# A minibinder against alpha-ribazole phosphatase

The target was alpha-ribazole phosphatase from Bacteroidota, an enzyme of vitamin B12 biosynthesis. The site combined aromatic and aliphatic side chains on its helices with several arginines and neighbouring charged loops.

Target sequence: MEIYLIRHTTPDIEKSVCYGQSDISIASTFEYEASIVQEKLKNISFDVVYSSPLSRCIELAKMITSNFYTDNRLKELNFGDWELKSWCDIPLTESQYWMDDFVNASTPNGESYLELQERVIDFYKELIIKPYQTVIIVSHAGVIRALLSFLRGIDLKDSFEIRVDYGEIFSLIH

The starting binder had 72 residues in three helices: NEMLEEMKEFLKSADAYYVLVTEYQKAKRRIAEEEGLSPEEYRRKLARFRKYMLRVFEKAVEEVEEEEAEAQ

The predicted pose of the binder on its target:
Amino acid sequence: MEIYLIRHTTPDIEKSVCYGQSDISIASTFEYEASIVQEKLKNISFDVVYSSPLSRCIELAKMITSNFYTDNRLKELNFGDWELKSWCDIPLTESQYWMDDFVNASTPNGESYLELQERVIDFYKELIIKPYQTVIIVSHAGVIRALLSFLRGIDLKDSFEIRVDYGEIFSLIH
Amino acid sequence: NEMLEEMKEFLKSADAYYVLVTEYQKAKRRIAEEEGLSPEEYRRKLARFRKYMLRVFEKAVEEVEEEEAEAQ
């Protein structure tokens, strides 16, 4: 099975704002960014597309195919009470707690990065037993890092060494 | 300011938590390699760095957003 992981395009939000599962709109550059993704995919024949249900992923998936599945396990990290706050406005004691161990610490009413990785691995294990030859997955940076870390044997605490740019495509073979 | 320019470069295509976690982890490793630090001196240096890092991050975001607005 060949898998293509795609990060959504640039969202319409200030760069200082914390967001994960908040449903942020796409930026005005969407059509241009989506055209670059389409060009990269033009010679790829695929059996199925999966997407995060968040609109920034859905809008890109629509540019790839008219028929795709959504899966909640492909959503970005839930930052809980931090969602839509500026990173600079988060209480220092809370931000320090999380930065000291972002793998195992969850934000208030959010999820830990380990919990995110667990749901992404669960999706991946379900996917690879299906009879598809080529799969496209439209998702988020945190999801892509977590899955790539698992597959490459990289400790999750080191997953941020994996750079994931907007509209970037990663290929995997199972 | 090397950290400022590095943050600005990553903010063009990466999300905020990637930048913050990366800089914090680099500082943890750097301070941990200093000889003669007590556990209290280590914690104090790291807390001071975190405050500085957040101020640089705020400036980096401001500069990138201004640069992008002017480039239209």

All structures were computed, and each effect on binding was judged from a model of the interface, with nothing measured. Every mutant was made from, and compared with, the best design at that point, called the baseline.

## The helical face around target Met99

The first mutant changed binder arginine 55, which had no stable contact with the target, to lysine. Predicted binding was essentially unchanged. The lysine found no partner either and kept the same charge.

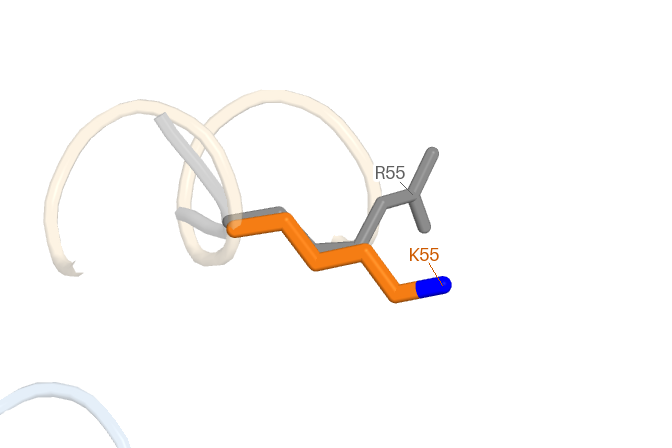
Arginine 55 to lysine, with the old side chain gray and the new one orange; target residues, blue in other close-ups, are too distant to appear. Only one of the repeated predictions is pictured each time, with dashes for its possible hydrogen bonds; the discussion ignores those that don't recur across predictions.

Next, leucine 11 went to phenylalanine, tyrosine 24 to leucine and glutamate 68 to histidine. Binder Leu11 and Glu68 had contacted target Lys15, while Tyr24 lay against target Met99 and hydrogen-bonded to Asp100. The mutant ranked lower. Phe11 preserved the leucine's contacts, but the bond to target Asp100 and the salt bridge to Lys15 disappeared, and either loss could have been responsible.

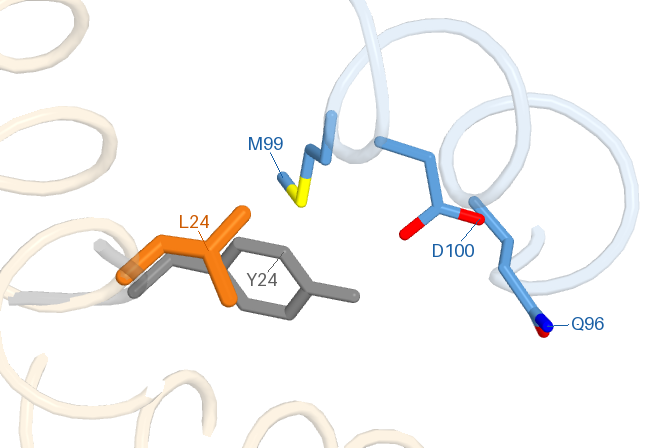
Tyrosine 24 to leucine, beside target Gln96, Met99 and Asp100.

Methionine 53, which rested on target Met99, was swapped to histidine. This was a predicted gain, and His53 entered the baseline. It still touched Met99, while binder Tyr24 now reached target Gln96 and binder Leu54 reached target Cys88. The benefit may have come from how the neighbouring side chains settled.

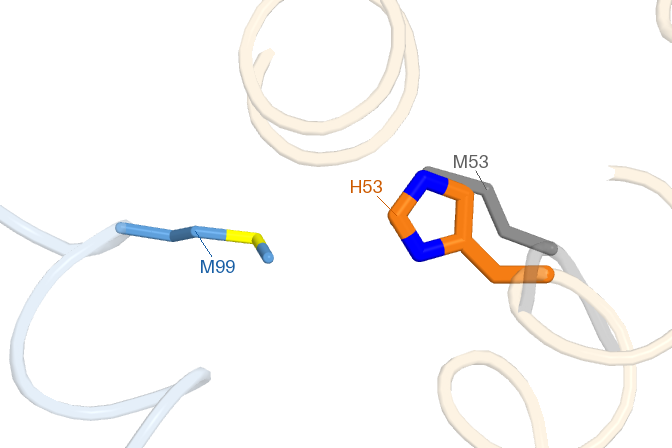
Methionine 53 to histidine, beside target Met99.

Leucine 20, lying against target Trp87 and Met99, was changed to phenylalanine. Predicted binding was weaker. The ring kept both partners, but binder Tyr24 and Arg50 lost packing against target Gln96, suggesting that the extra bulk disturbed the nearby fit.

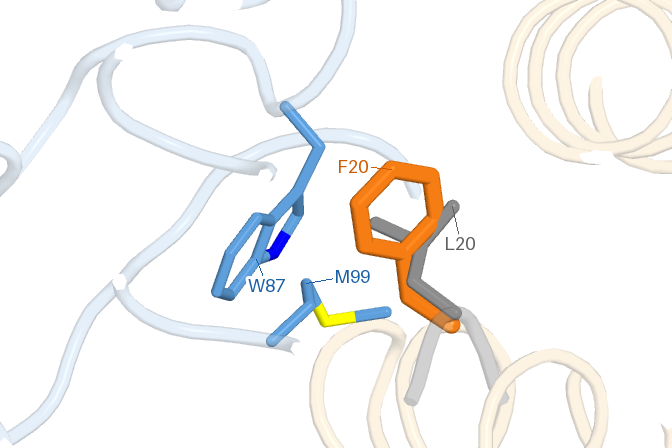
Leucine 20 to phenylalanine, with target Trp87 and Met99.

## The binder's loop and the target's aromatic patch

One mutant combined serine 13 to threonine, alanine 14 to glutamine and valine 21 to isoleucine. The serine had hydrogen-bonded to target Arg163 and Asp165, the alanine had grazed Arg7, and the valine had sat on Trp98, Phe102 and Phe160. It ranked higher, and all three swaps were carried forward. Binder Gln14 formed hydrogen bonds to target Arg145, Asp165 and the Val164 backbone. Thr13 added a backbone bond to target Arg7, and Ile21 reached target Met99. The glutamine's network was an attractive explanation, though this mutant could not separate the contributions.

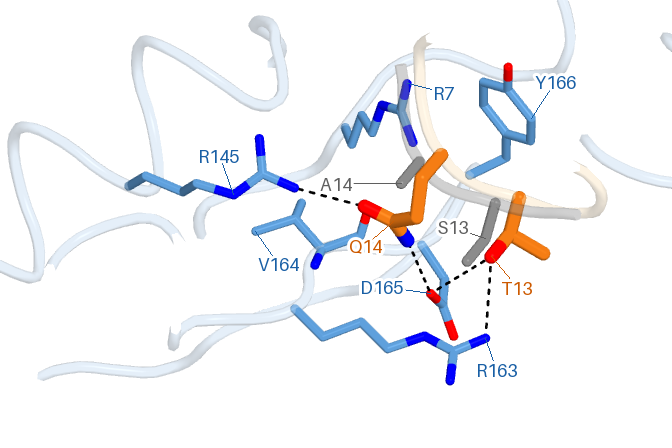
Serine 13 to threonine and alanine 14 to glutamine, near target Arg7, Arg145, Arg163, Val164 and Asp165.

Threonine 13 to valine came with tyrosine 18 to valine and phenylalanine 57 to aspartate. The threonine had bonded to target Arg7, Arg163 and Asp165, the tyrosine had leaned on Arg145 and Phe160, and the phenylalanine had covered Ser16 and Cys88. The predicted loss was large. The binder could no longer be placed reliably, perhaps because hydrogen bonding and aromatic packing were removed together.

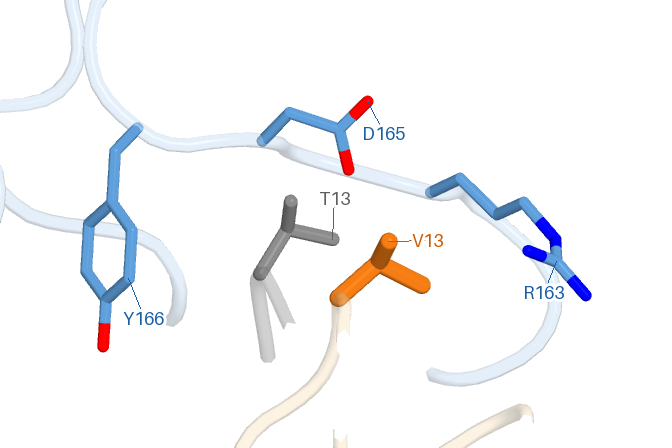
Threonine 13 to valine, near target Arg163, Asp165 and Tyr166.

Isoleucine 21, in contact with target Trp98, Met99, Phe102 and Phe160, was swapped to glutamine. The mutant ranked about level, so Ile21 stayed. Glutamine touched the same residues, suggesting that this position could accept a polar side chain that filled the space.

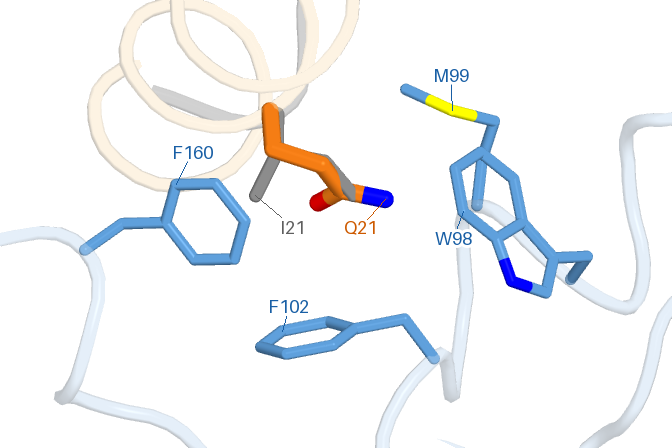
Isoleucine 21 to glutamine, among target Trp98, Met99, Phe102 and Phe160.

Glutamate 9 then went to aspartate, aspartate 15 to phenylalanine and leucine 54 to lysine. Binder Glu9 had only brushed target Arg163, whereas Asp15 had a salt bridge to target Arg7 and a hydrogen bond to Tyr19. The leucine had met target Cys88 and Leu92. Predicted binding was far weaker. No trustworthy arrangement of the complex emerged, but losing the salt bridge and putting a charge on a nonpolar surface were both plausible causes.

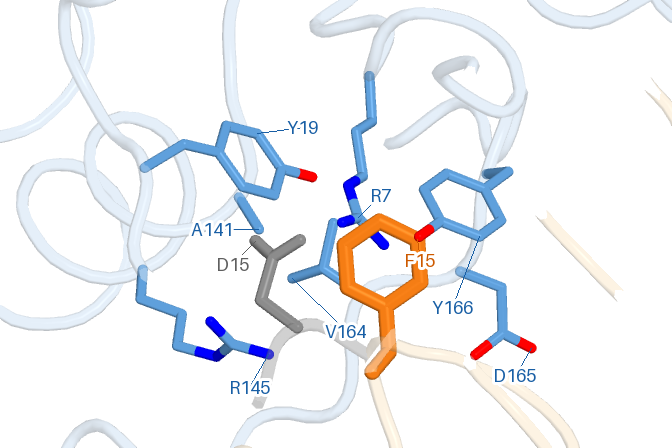
Aspartate 15 to phenylalanine, laid onto the earlier design's pose, near target Arg7, Tyr19 and Arg145.

Another mutant changed alanine 16 to tryptophan, leucine 46 to asparagine and leucine 54 to phenylalanine. On the target, the old residues had respectively touched Trp87, skimmed Asp100, and contacted Cys88 and Leu92. It ranked far lower. Binder Trp16 spread across target Lys15 through Cys18, Trp82, Trp87 and Ile90, and Phe54 also met target Trp87, but binder Tyr17 lost its contact with that tryptophan. The larger rings may have gained surface at the expense of the existing fit.

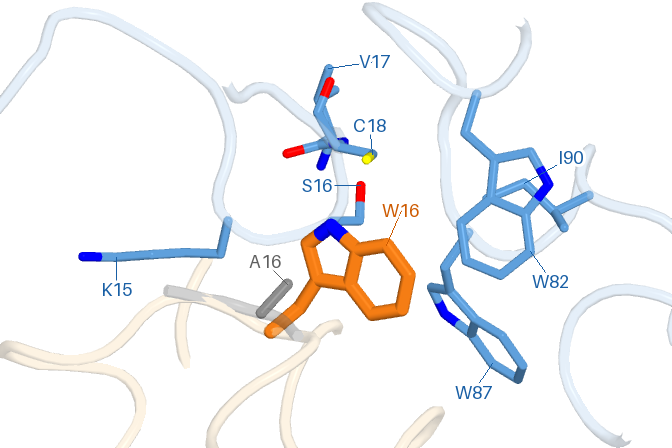
Alanine 16 to tryptophan, among target Lys15 through Cys18, Trp82, Trp87 and Ile90.

Aspartate 15 to leucine was combined with arginine 50 to valine and glutamate 68 to phenylalanine. The original side chains had formed salt bridges with target Arg7, Asp100 and Lys15, respectively. Together the swaps were expected to hurt badly. Leu15 lay against target Tyr19, Val50 against target Gln96, and Phe68 had no lasting partner. The lost charge pairing probably mattered, though no single bridge could be blamed.

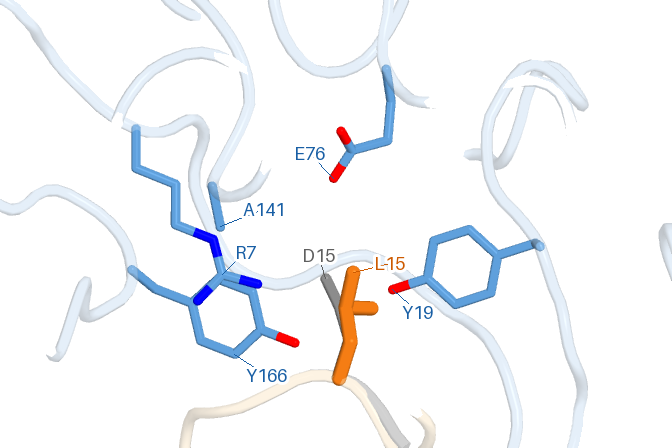
Aspartate 15 to leucine, near target Arg7, Tyr19 and Glu76.

Tyrosine 18 was swapped on its own to lysine. It had packed against target Arg145 and Phe160 and hydrogen-bonded to the latter's backbone. The result was a large predicted loss. Lysine retained the Phe160 contacts but brought a positive charge next to Arg145. An aromatic ring can lie comfortably against an arginine, so exchanging that packing for repulsion was the likely cost.

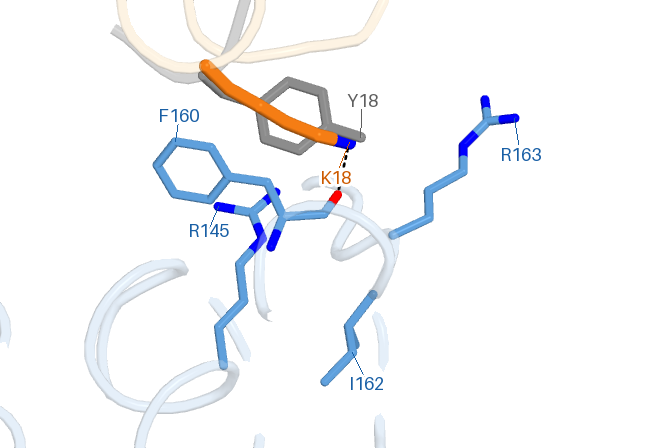
Tyrosine 18 to lysine, beside target Arg145 and Phe160.

Its neighbour, tyrosine 17, was changed to methionine. The tyrosine had nestled among target Phe79, Trp87, Trp98 and Phe160, with a hydrogen bond to Glu76. Predicted binding hardly moved, and the baseline kept Tyr17. Methionine held the same aromatic partners and added target Tyr113, which suggested that filling the pocket counted for more than the hydrogen bond.

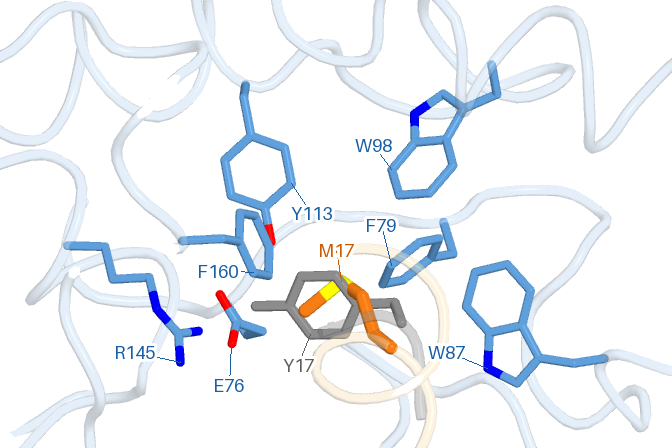
Tyrosine 17 to methionine, among target Glu76, Phe79, Trp87, Trp98, Tyr113 and Phe160.

Next came threonine 13 to tryptophan, tyrosine 18 to leucine and isoleucine 21 to valine. The threonine had bonded to target Arg163 and Asp165, the tyrosine had covered Arg145, and the isoleucine had occupied the patch around Trp98. This mutant ranked lower. Trp13 lay on target Arg163 without those bonds, Leu18 missed target Arg145, and Val21 fell short of target Met99 and Phe160. Binder Gln14 also lost hydrogen bonds, so the cost may have been spread out.

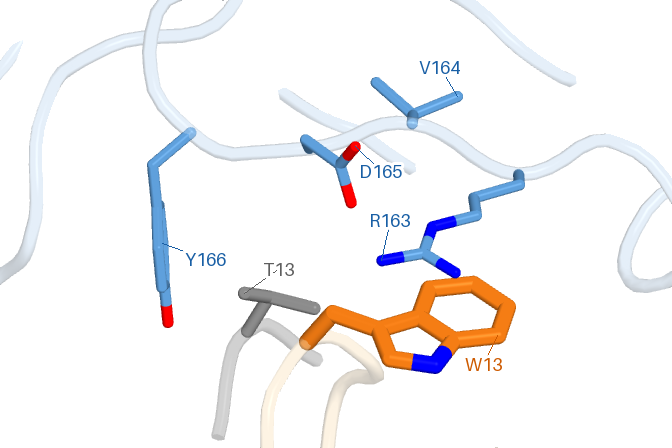
Threonine 13 to tryptophan, beside target Arg163 through Tyr166.

Alanine 16 to leucine was joined by isoleucine 21 to valine and tyrosine 24 to asparagine. The alanine had touched target Trp87, the other two had shared Met99, and the tyrosine had also bonded to Asp100. Predicted binding was much weaker. Leu16 added target Ser16, but Val21 lost target Met99 and Asn24 did not reach target Asp100. Crowding at binder position 16 and shortening at 24 would each have fitted earlier mutants, although neither was tested alone.

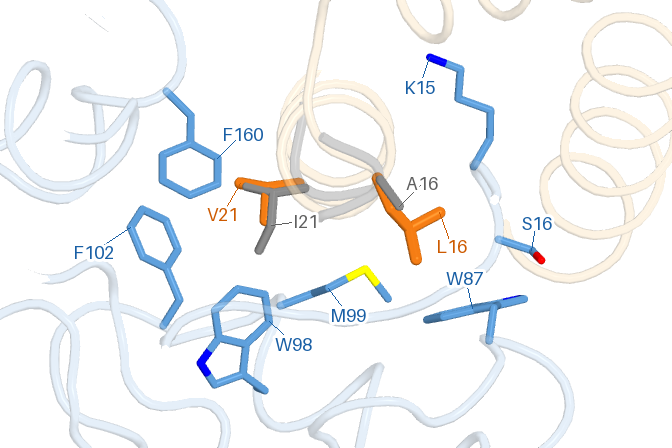
Isoleucine 21 to valine and alanine 16 to leucine, with target Ser16, Trp87, Trp98, Met99, Phe102 and Phe160.

Glutamine 14, hydrogen-bonded to target Arg145, Val164 and Asp165, was swapped to phenylalanine. The change was expected to hurt. The ring rested on target Arg163 but could not replace those bonds, and binder Thr13 lost its bonds to target Arg7 and Arg163. This supported the idea that glutamine helped organise the loop's polar network.

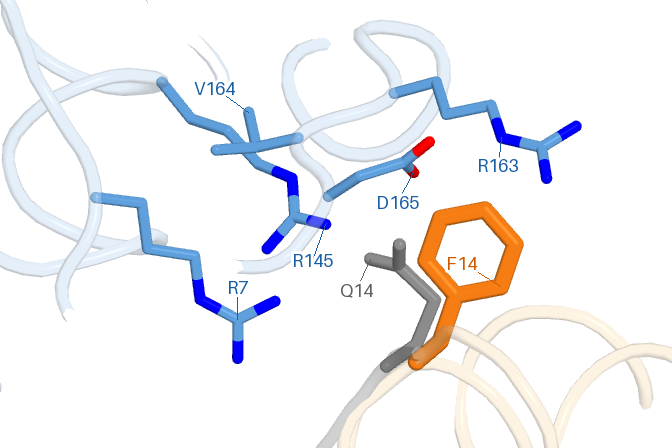
Glutamine 14 to phenylalanine, near target Arg7, Arg145, Arg163, Val164 and Asp165.

## The third helix and its surroundings

Glutamate 65, in glancing contact with target Glu14 and Lys15, was changed to valine. There was neither a clear predicted gain nor a loss, and the baseline stood. Valine made no persistent contact, as suited a peripheral position.

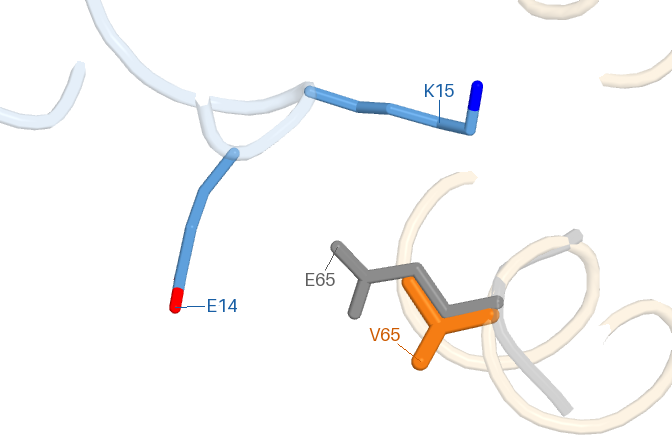
Glutamate 65 to valine, near target Glu14 and Lys15.

Arginine 50 was swapped to phenylalanine. It had leaned on target Gln96 and formed a salt bridge with Asp100. Predicted binding was stronger, and Phe50 joined the baseline. Its ring covered target Leu92, Ser95, Gln96 and Met99, while binder Tyr24 gained a hydrogen bond to target Gln96. Broad packing apparently outweighed the salt bridge, offering coverage that the smaller valine had not.

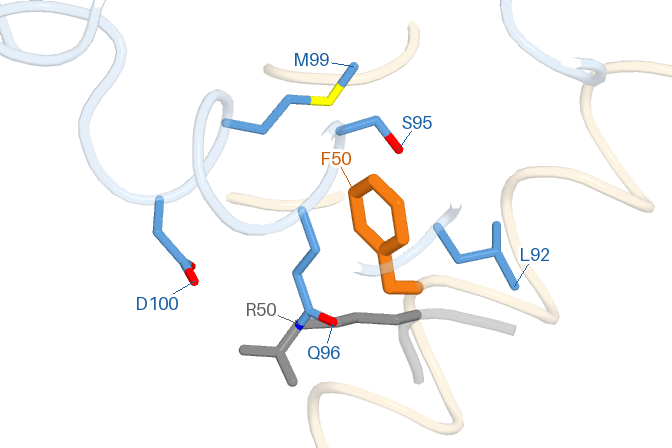
Arginine 50 to phenylalanine, with target Leu92, Ser95, Gln96, Met99 and Asp100.

On that baseline, glutamine 14 went to leucine, tyrosine 17 to phenylalanine and glutamate 65 to tyrosine. The glutamine had bonded to target Arg145, Val164 and Asp165, the tyrosine had filled the aromatic pocket, and the glutamate had by now bonded to the target's Lys15 backbone. The mutant ranked lower. Tyr65 kept that backbone bond and Phe17 exchanged some aromatic partners, while Leu14 merely packed against target Arg163 and Asp165. Losing glutamine's hydrogen bonds was again a plausible cause, though not isolated here.

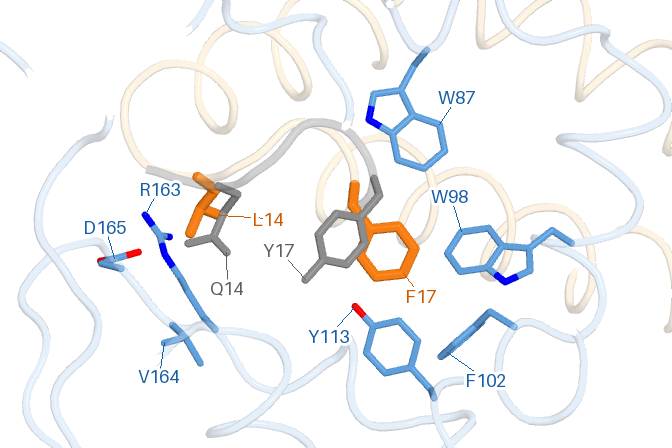
Tyrosine 17 to phenylalanine and glutamine 14 to leucine, with target Trp87, Trp98, Phe102, Tyr113, Arg163 and Asp165.

## The whole interface

The best design carried Thr13, Gln14, Ile21, Phe50 and His53. It ranked far higher than the start, and its interface was predicted with confidence.

Final sequence: NEMLEEMKEFLKTQDAYYVLITEYQKAKRRIAEEEGLSPEEYRRKLARFFKYHLRVFEKAVEEVEEEEAEAQ

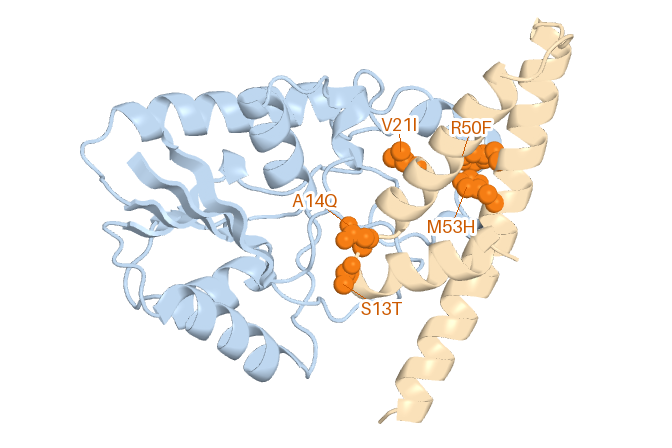
The final complex, with the target pale blue, the binder pale orange and side chains that differ from the start as orange spheres.

The predictions favored a polar binder loop: a small hydrogen-bonding residue at 13, glutamine at 14 and aspartate at 15, facing target Arg7, Arg145, Arg163 and Asp165. Of these, only position 14 was tested alone.

Along the binder's second helix, they favored tyrosine at 18 against target Arg145 and Phe160, with space-filling side chains at 17 and 21, where methionine and glutamine, respectively, were tolerated. Leucine suited 20, and combined swaps pointed toward a small residue at 16 and a tyrosine at 24 that could reach target Asp100. On the third helix, phenylalanine at 50 and histidine at 53 were preferred, while 55 and 65 seemed permissive.

The changes to avoid, by these predictions, were a positive charge at binder position 18, extra bulk at 20 and probably 16, and hydrophobic replacements for the loop's polar side chains.